Tuning a minibinder against a DUF3577 protein

The starting design is a helical minibinder of 66 residues that lies across the strands and loops of a DUF3577 domain-containing protein from Enterobacterales. Every structure and binding outcome here is a computed prediction, with no laboratory measurement behind it.

Target sequence: MTTHTERKYFDLHTRGLGYVNRLRTVTPKKGSPFMACTIAALRGTVSEPEYTYIDVRVYNAQAVSLLEGCQDALEKKQKVLIAFSIGDIYPECFTYQAGPKKDQCGCSIKGRLIKITTIKIDGHEVYREGAGESQPTDA

Starting binder: MREFESHEERVDWIFDEFNEIENEVIERFGLDDPTPQEVLGNEEIAEEMEEEFPDLYEAIEAYVAS

Predicted starting complex, target first:
């Protein structure tokens, strides 16, 4: 009866809509290269939207492939809007050591992009999970 | 001084410029995936950024101040 399910991550998930920015491959001094981006996550009212910037690493293979498909659009300065699921968000806090807020707290919100369910480029839907798709029943 | 029509335009410009130098920042200062504002969290990094990339540094300061 009981199935042993290996959980790699807890279910701290954040979902929303946001614009993809700063898509790149990071080559760290130690470890393997990874894809990263900054999501300008939309918050507030539709008529007066605000952004929460979330810096994410992308390890999920499907999410990587989808974002690679958006590289040309991003290079052309087109707006790439995704419906996302981000896991394990946390604040990385620091103290400003220079600039106008010296000695005040700063923060970067970070997480892991685990899923993309829709992609629109300049308002045109180019991807939707499962949409218009006949999936083999026995794959 | 660069003139931006919106906060979003300023942020987009900062992101584009920071991407171009990110690998240098990683290599020189040993960071993994820095954010533009985190540059202001380290005095040595901030000083080098102001000297080498003054327009970007000024834009980051303005972004943080807003």
């Amino acid at each position: 009866m009981t199935t042993h399910t290996e959980r790699k991550y807890f279910d701290l998930h954040t979902r929303g809509l946001g614009y993809v920015n700063r898509l790149r491959t990071v080559t760290p001094k130690k470890g393997s290269p990874f894809m990263a981006c900054t999501i300008a996550a939309l918050r507030g009212t539709v008529s007066e939207p605000e952004y929460t910037y979330i810096d994410v690493r992308v390890y999920n293979a499907q999410a990587v492939s989808l974002l690679e498909g958006c590289q040309d659009a991003l290079e052309k300065k087109q707006k790439v809007l995704i419906a996302f699921s981000i896991g394990d968000i946390y604040p990385e806090c620091f103290t400003y050591q220079a600039g106008p807020k010296k000695d005040q707290c700063g923060c970067s919100i970070k997480g892991r992009l685990i899923k993309i369910t829709t992609i629109k480029i300049d308002g045109h839907e180019v991807y939707r999970e499962g949409a218009g798709e006949s999936q083999p029943t026995d794959a | 001084m660069r003139e931006f029509e919106s906060h979003e335009e300023r942020v987009d410009w900062i992101f584009d410029e920071f991407n171009e130098i990110e690998n240098e920042v990683i290599e020189r200062f040993g960071l993994d995936d820095p954010t533009p504002q985190e540059v202001l969290g380290n005095e040595e990094i901030a000083e080098e950024m102001e000297e080498e990339f003054p327009d970007l540094y000024e834009a980051i300061e303005a972004y943080v101040a807003s």

On the binder's first helix, Phe15 rests against target Asn21, Arg22, Thr38 and Tyr53, while Glu22 pairs with target Arg22 and Arg24. The following loop meets target Phe34 and Arg57, the second helix lies along target Phe94 and Tyr96, and the fourth reaches the loop around target Pro100. Each step makes substitutions in the baseline, meaning the best binder so far.

Step 1 is Phe15Gln + Glu38Leu + Ala65Tyr. Phe15 occupies the patch just described, Glu38 forms a salt bridge with target Lys110, and Ala65 touches target Pro100. The variant's predicted grip is far looser than before. No reliable bound arrangement emerges, so the damage cannot be assigned to one substitution.

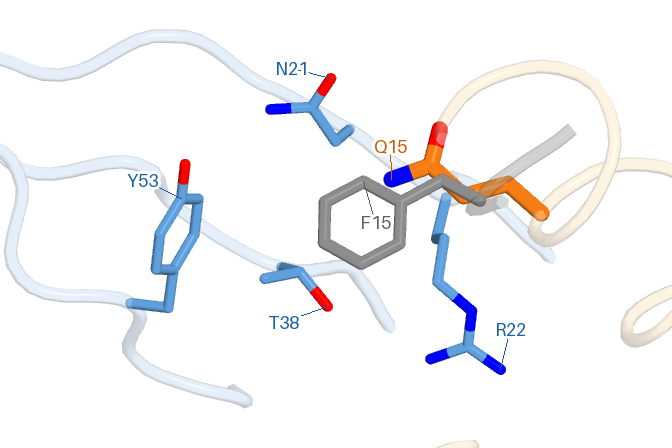
Phe15Gln beside target Asn21, Arg22, Thr38 and Tyr53, with the old side chain gray, the new one orange and target residues blue. Only one of the repeated predictions is pictured each time, with dashes for its possible hydrogen bonds; only those that persist from model to model count as bonds in the text.

Step 2 tries Phe15Asn alone, replacing the ring that meets target Arg22 and Tyr53. Honestly, the mutant looks like a step backward in the prediction. Asn15 reaches only target Arg22, and hydrogen bonds elsewhere disappear. A short amide probably cannot cover the surface that the ring does.

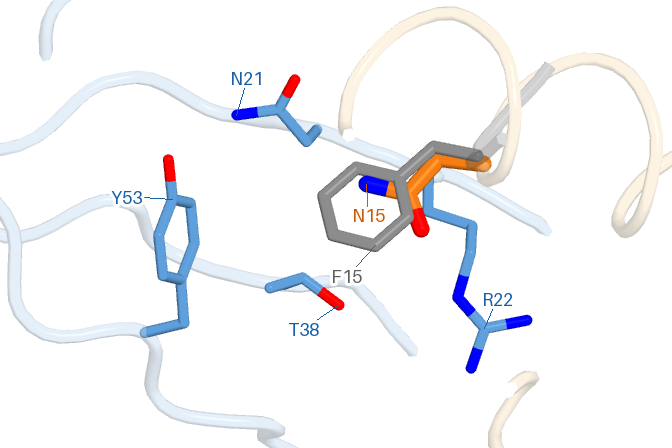
Phe15Asn with target Asn21, Arg22, Thr38 and Tyr53.

Step 3 combines Asn19Asp + Asp33Pro + Phe53His. Asn19 hydrogen-bonds to target Arg22, loop residue Asp33 touches target Val26 and Phe34 and pairs with Arg57, and binder Phe53 has no lasting target contact. The model's verdict is improved binding. Asp19 gains a salt bridge to target Arg22, Pro33 keeps the hydrophobic contacts without the charge pair, and His53 stays off the interface. Better charge matching or a stiffer loop could be responsible, but neither is isolated. All three substitutions enter the baseline.

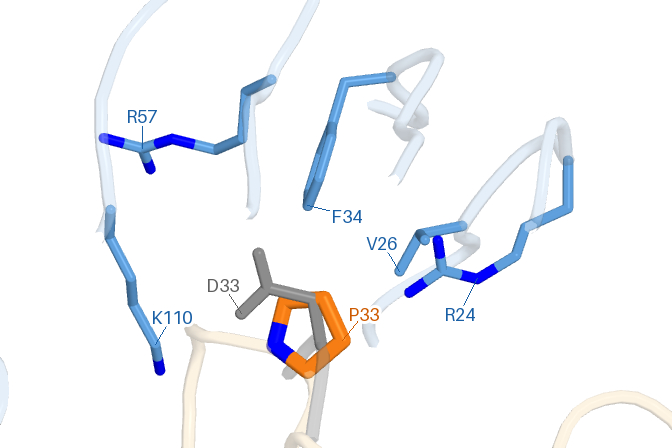
Asp33Pro among target Arg24, Val26, Phe34, Arg57 and Lys110.

Step 4, Phe15Gln + Val64Met, changes the ring on the first helix and a fourth-helix valine that leans on target Tyr96 and Lys101. The expected effect on affinity is strongly detrimental. The binder finds no convincing placement, leaving each substitution's share unclear.

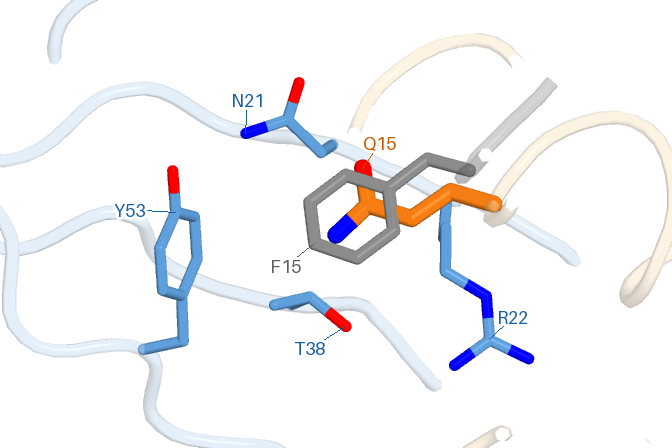
Phe15Gln with target Asn21, Arg22, Thr38 and Tyr53.

Step 5 is Glu22Arg + Pro36Lys. Glu22 bridges to target Arg22 and Arg24, and Pro36, on the second helix, grazes target Arg22. The modelled grip is much looser than the baseline's. There is no dependable complex to inspect, though adding positive charges beside arginines plausibly turns attraction into repulsion.

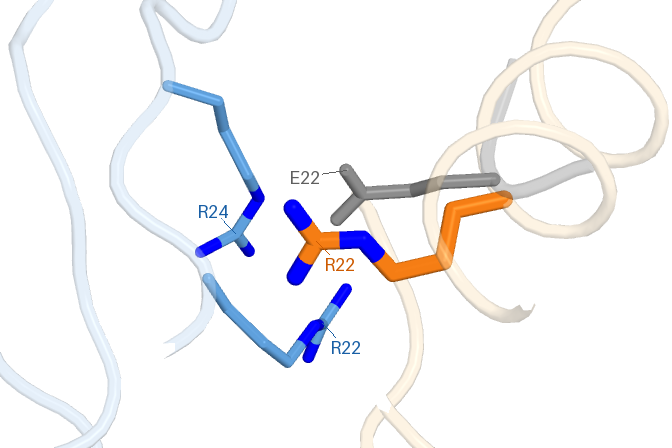
Glu22Arg near target Arg22 and Arg24, with the variant laid onto the earlier design's pose.

Step 6 tries Phe15Leu, where the ring covers target Asn21, Arg22, Thr38 and Tyr53. Frankly, the computed result looks like a big step backward. Leucine touches the same residues, but binder Asp19 loses its salt bridge. The contacts only partly explain so large a drop, which suggests that the ring's flat shape matters beyond its hydrophobicity.

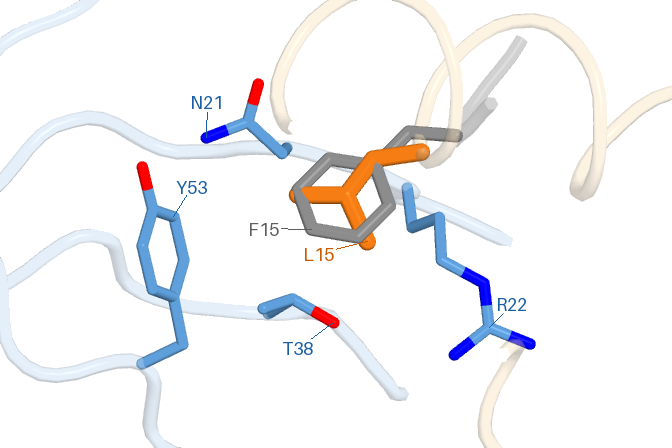
Phe15Leu against target Asn21, Arg22, Thr38 and Tyr53.

Step 7, Val11Tyr, enlarges a first-helix residue that sits against target Tyr53. The model reports severely impaired binding. Tyr11 keeps that contact, but binder Glu8 loses its packing with target Tyr51, as do binder Phe18 and Asp19 with target Arg22. The larger ring may prop the helix away from the surface.

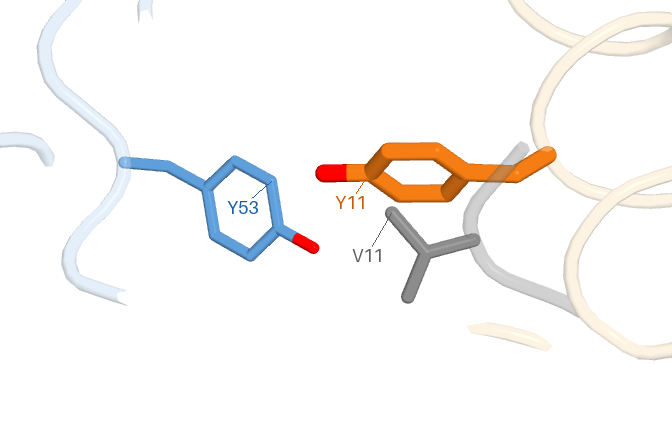
Val11Tyr beside target Tyr53.

Step 8 is Phe18Glu + Glu27Trp + Val64Met. On the first helix, Phe18 touches target Arg22 and Glu27 touches target Lys29, while Val64 meets target Tyr96 and Lys101. The predicted effect on affinity is heavily detrimental. With no trustworthy binding arrangement, the cause stays unresolved.

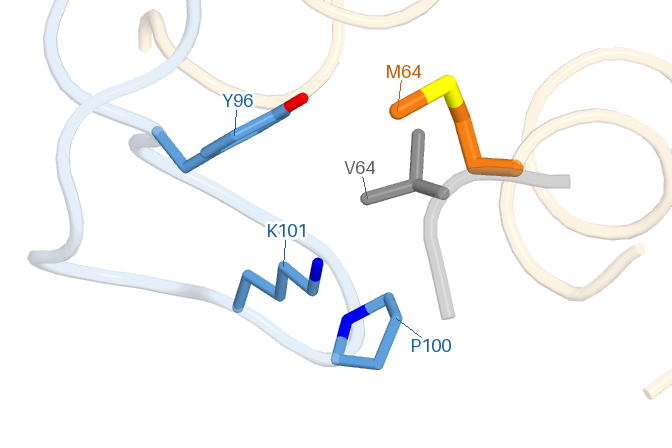
Val64Met near target Tyr96, Pro100 and Lys101, with the variant laid onto the earlier design's pose.

Step 9 brings Glu22Asn + Glu27Ile + Val64Leu. The old residues meet the target at Arg22 and Arg24, at Lys29, and at Tyr96 and Lys101, respectively. The computed grip is far looser. The binder's position is uncertain, but removing acids that face basic residues is a plausible cost.

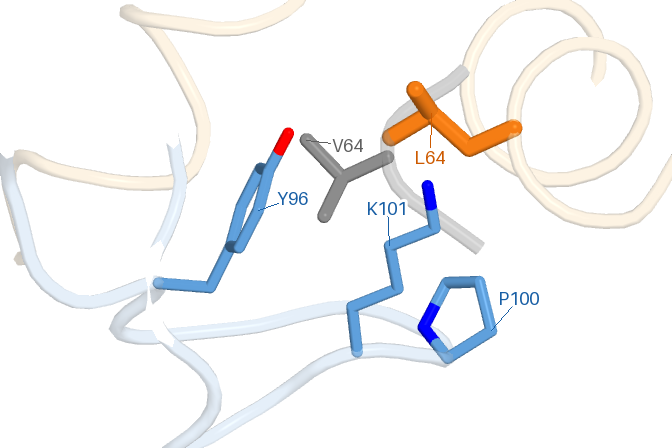
Val64Leu with target Tyr96, Pro100 and Lys101.

Step 10 is Glu8Gln + Asp19Val + Glu38Asp. Glu8 rests on target Tyr51, Asp19 pairs with target Arg22, and Glu38 engages target Phe94, Ser108 and Lys110. Honestly, the prediction looks like a wash. Gln8 hydrogen-bonds to target Tyr53, Val19 lies against target Arg22 and Arg24, and the shorter Asp38 hardly reaches the target. Gains and losses may cancel, and the baseline stays.

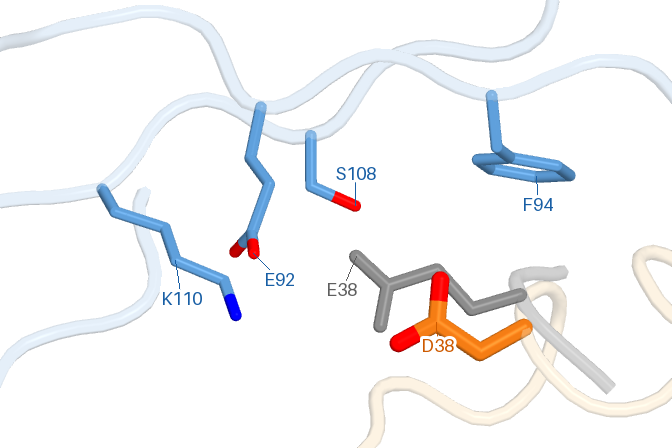
Glu38Asp with target Glu92, Phe94, Ser108 and Lys110.

Step 11, Asp19Ser, replaces only the aspartate paired with target Arg22. The model indicates impaired binding. Serine merely brushes the arginine, so it probably supplies neither aspartate's charge pairing nor the packing that valine offers.

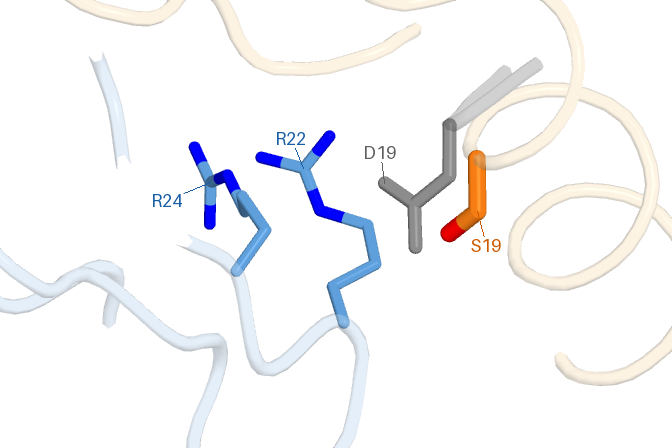
Asp19Ser beside target Arg22 and Arg24.

Step 12 tries Phe18Asn, changing another ring that lies against target Arg22. The expected effect on affinity is sharply detrimental. Asn18 has no persistent target contact, and neighbouring Asp19 loses both its packing and its salt bridge. The ring may help seat this whole stretch of helix.

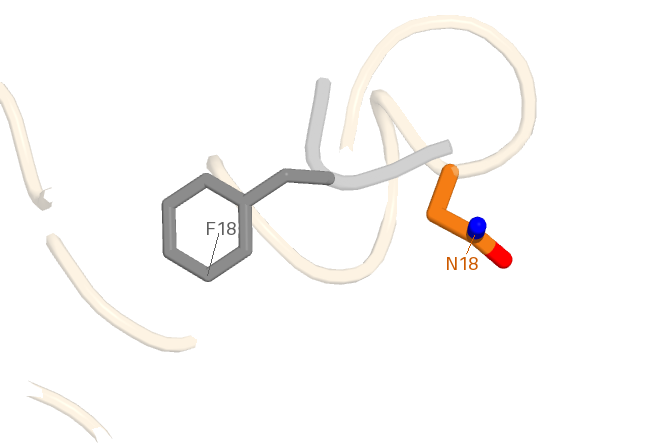
Phe18Asn, with the old binder laid onto the new pose and no target residue close enough to draw.

Step 13 is Phe15Gln + Val64Leu, at the positions facing target Tyr53 and Tyr96, respectively. The predicted grip is much looser than the baseline's. Gln15 hydrogen-bonds to target Asn21 but no longer reaches Thr38 or Tyr53, while Leu64 keeps valine's packing without its backbone hydrogen bond. Losing the ring is a likely cost, though either substitution could contribute.

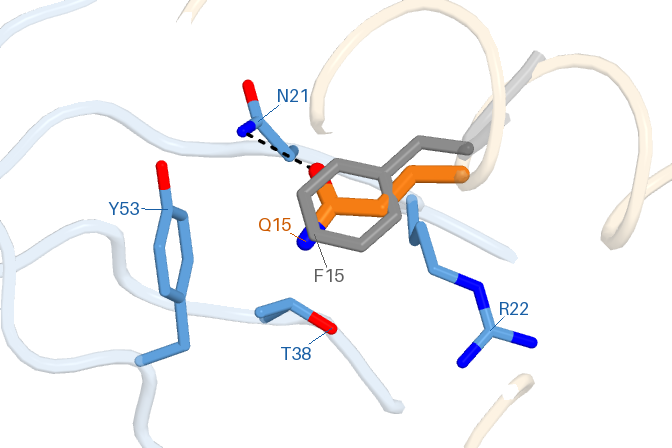
Phe15Gln among target Asn21, Arg22, Thr38 and Tyr53.

Step 14 combines Glu8Asp + Phe15Asp + Glu43Arg. Glu8 touches target Tyr51, Phe15 covers its usual patch, and Glu43, on the third helix, skims target Gln97. In truth, the modelled mutant looks like a step backward. Asp8 loses steady contact, Asp15 touches only target Arg22, and Arg43 stays peripheral. An acid near the arginine apparently does not make up for the lost packing.

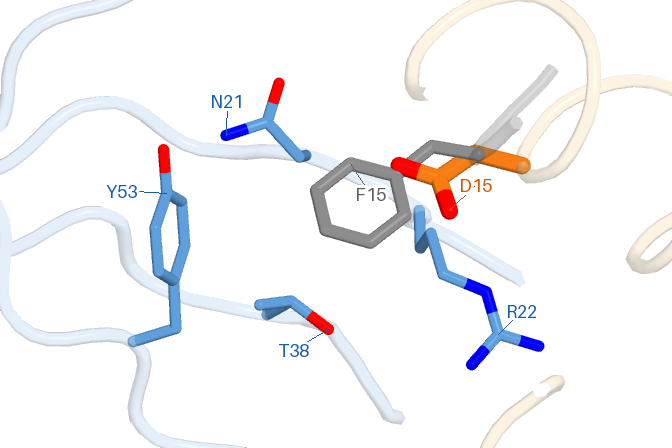
Phe15Asp with target Asn21, Arg22, Thr38 and Tyr53.

Step 15 is Glu8Tyr + Pro33Trp. Glu8 lies on target Tyr51, and Pro33 on target Val26 and Phe34. The model shows essentially unaltered binding. Tyr8 makes only glancing contact, while Trp33 spreads over target Phe34, Asp55, Val56, Arg57 and Lys110. Binder Asp32 loses its salt bridge to target Arg57, perhaps offsetting the wider coverage. Neither substitution is kept.

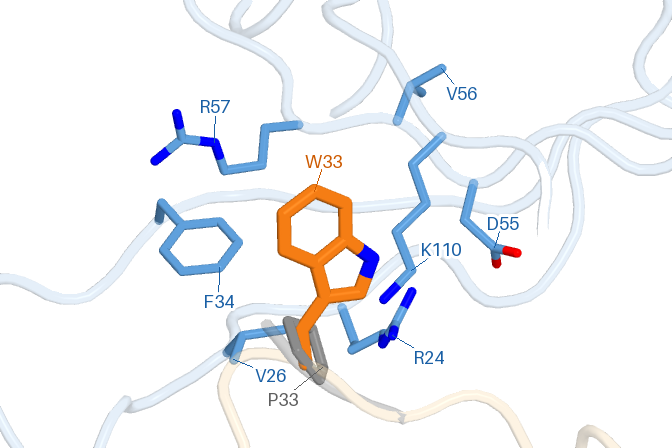
Pro33Trp among target residues including Val26, Phe34, Asp55, Arg57 and Lys110.

Step 16, Gln37Lys + Gly41Ala, changes the second helix. Gln37 touches target Phe94 and hydrogen-bonds to Ser108 and the Cys107 backbone, while Gly41 only grazes target Phe94 through Gln97. The predicted effect on affinity is beneficial. Lys37 retains the contacts with target Phe94 and Cys107, and Ala41 now sits against Phe94. Its methyl group may fill a gap and steady the helix, although lysine's share cannot be separated. Both join the baseline.

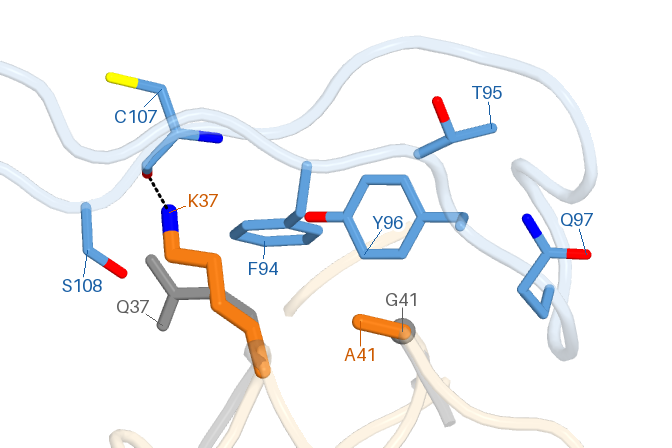
Gln37Lys + Gly41Ala with target Phe94 through Gln97, Cys107 and Ser108.

Step 17 is Glu22Asp + Ala65Ser. Glu22 pairs with target Arg22 and Arg24, and Ala65 rests on target Pro100. The computed grip is far looser than before. Asp22 keeps the salt bridges, but Ser65 scarcely meets the target, and the binder's loop loses contacts with target Phe34 and Ser108. A shorter acid may pull the binder out of position, or serine may suit the proline surface poorly.

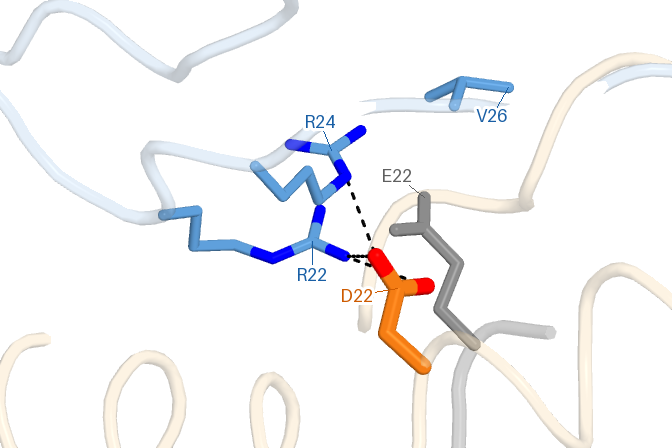
Glu22Asp beside target Arg22, Arg24 and Val26.

Step 18, Asn23Gln, lengthens a first-helix residue that only just reaches target Thr27. Honestly, this mutant looks like an improvement in the prediction. Gln23 settles against that threonine and hydrogen-bonds to its backbone. The extra methylene probably gives the amide a comfortable reach, and the substitution is carried forward.

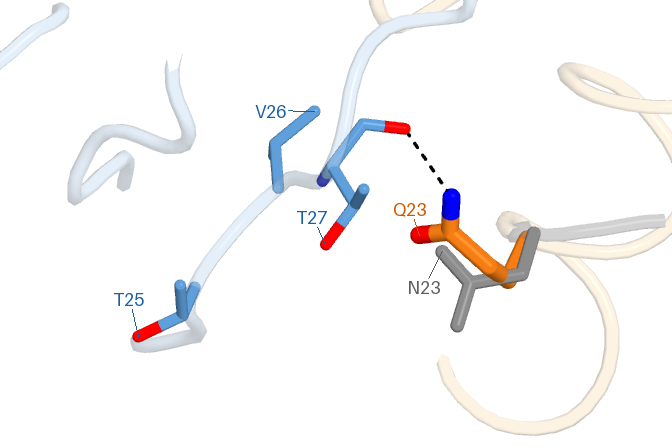
Asn23Gln with target Thr25, Val26 and Thr27.

Step 19 is Phe15Asn + Asp19Asn, replacing a ring and an acid that both engage target Arg22. The model's output is impaired binding. Asn15 touches only that arginine, while Asn19 lies against target Arg22 and Arg24 without a salt bridge. Reduced coverage and lost charge may both contribute.

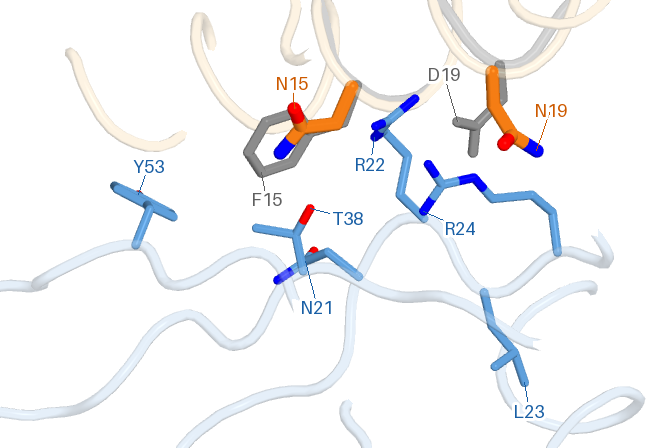
Phe15Asn + Asp19Asn with target Asn21 through Arg24, Thr38 and Tyr53.

The best design is the baseline from step 18, carrying Asn19Asp + Asn23Gln + Asp33Pro + Gln37Lys + Gly41Ala + Phe53His. It is predicted to bind far better than the starting design, and its interface is modelled with confidence.

Final binder: MREFESHEERVDWIFDEFDEIEQEVIERFGLDPPTPKEVLANEEIAEEMEEEHPDLYEAIEAYVAS

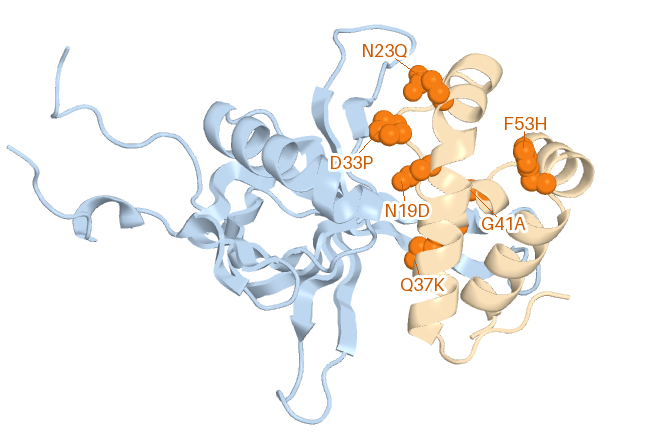
The final complex, with the target pale blue, the binder pale orange and side chains that differ from the start as orange spheres.

The predictions favor a first helix fitted closely around target Arg22, Arg24 and Tyr53. On the binder, that means phenylalanine at 15 and 18, a compact valine at 11, glutamate at 22, and glutamine at 23 to reach the target's backbone. Position 19 appears to need real contact with target Arg22. Aspartate provides it, and valine is tolerated in one combination.

Farther along, the favored binder has Pro33 against target Val26 and Phe34, and Lys37 and Ala41 against target Phe94, though these substitutions are assessed only in groups. It keeps Asp32 and Glu38 opposite target Arg57 and Lys110, and the nonpolar Leu40, Val64 and Ala65 along the target's stretch from Tyr96 to Lys101.

The predictions argue most clearly against replacing Phe15, even with leucine, and against asparagine at 18, tyrosine at 11 or serine at 19. Every variant altering binder Glu22 or Val64 also fares much worse, although always alongside other substitutions. Overall, they favor rings that cover the surface around target Arg22, acids facing its basic neighbourhood, and small extensions where a side chain falls just short.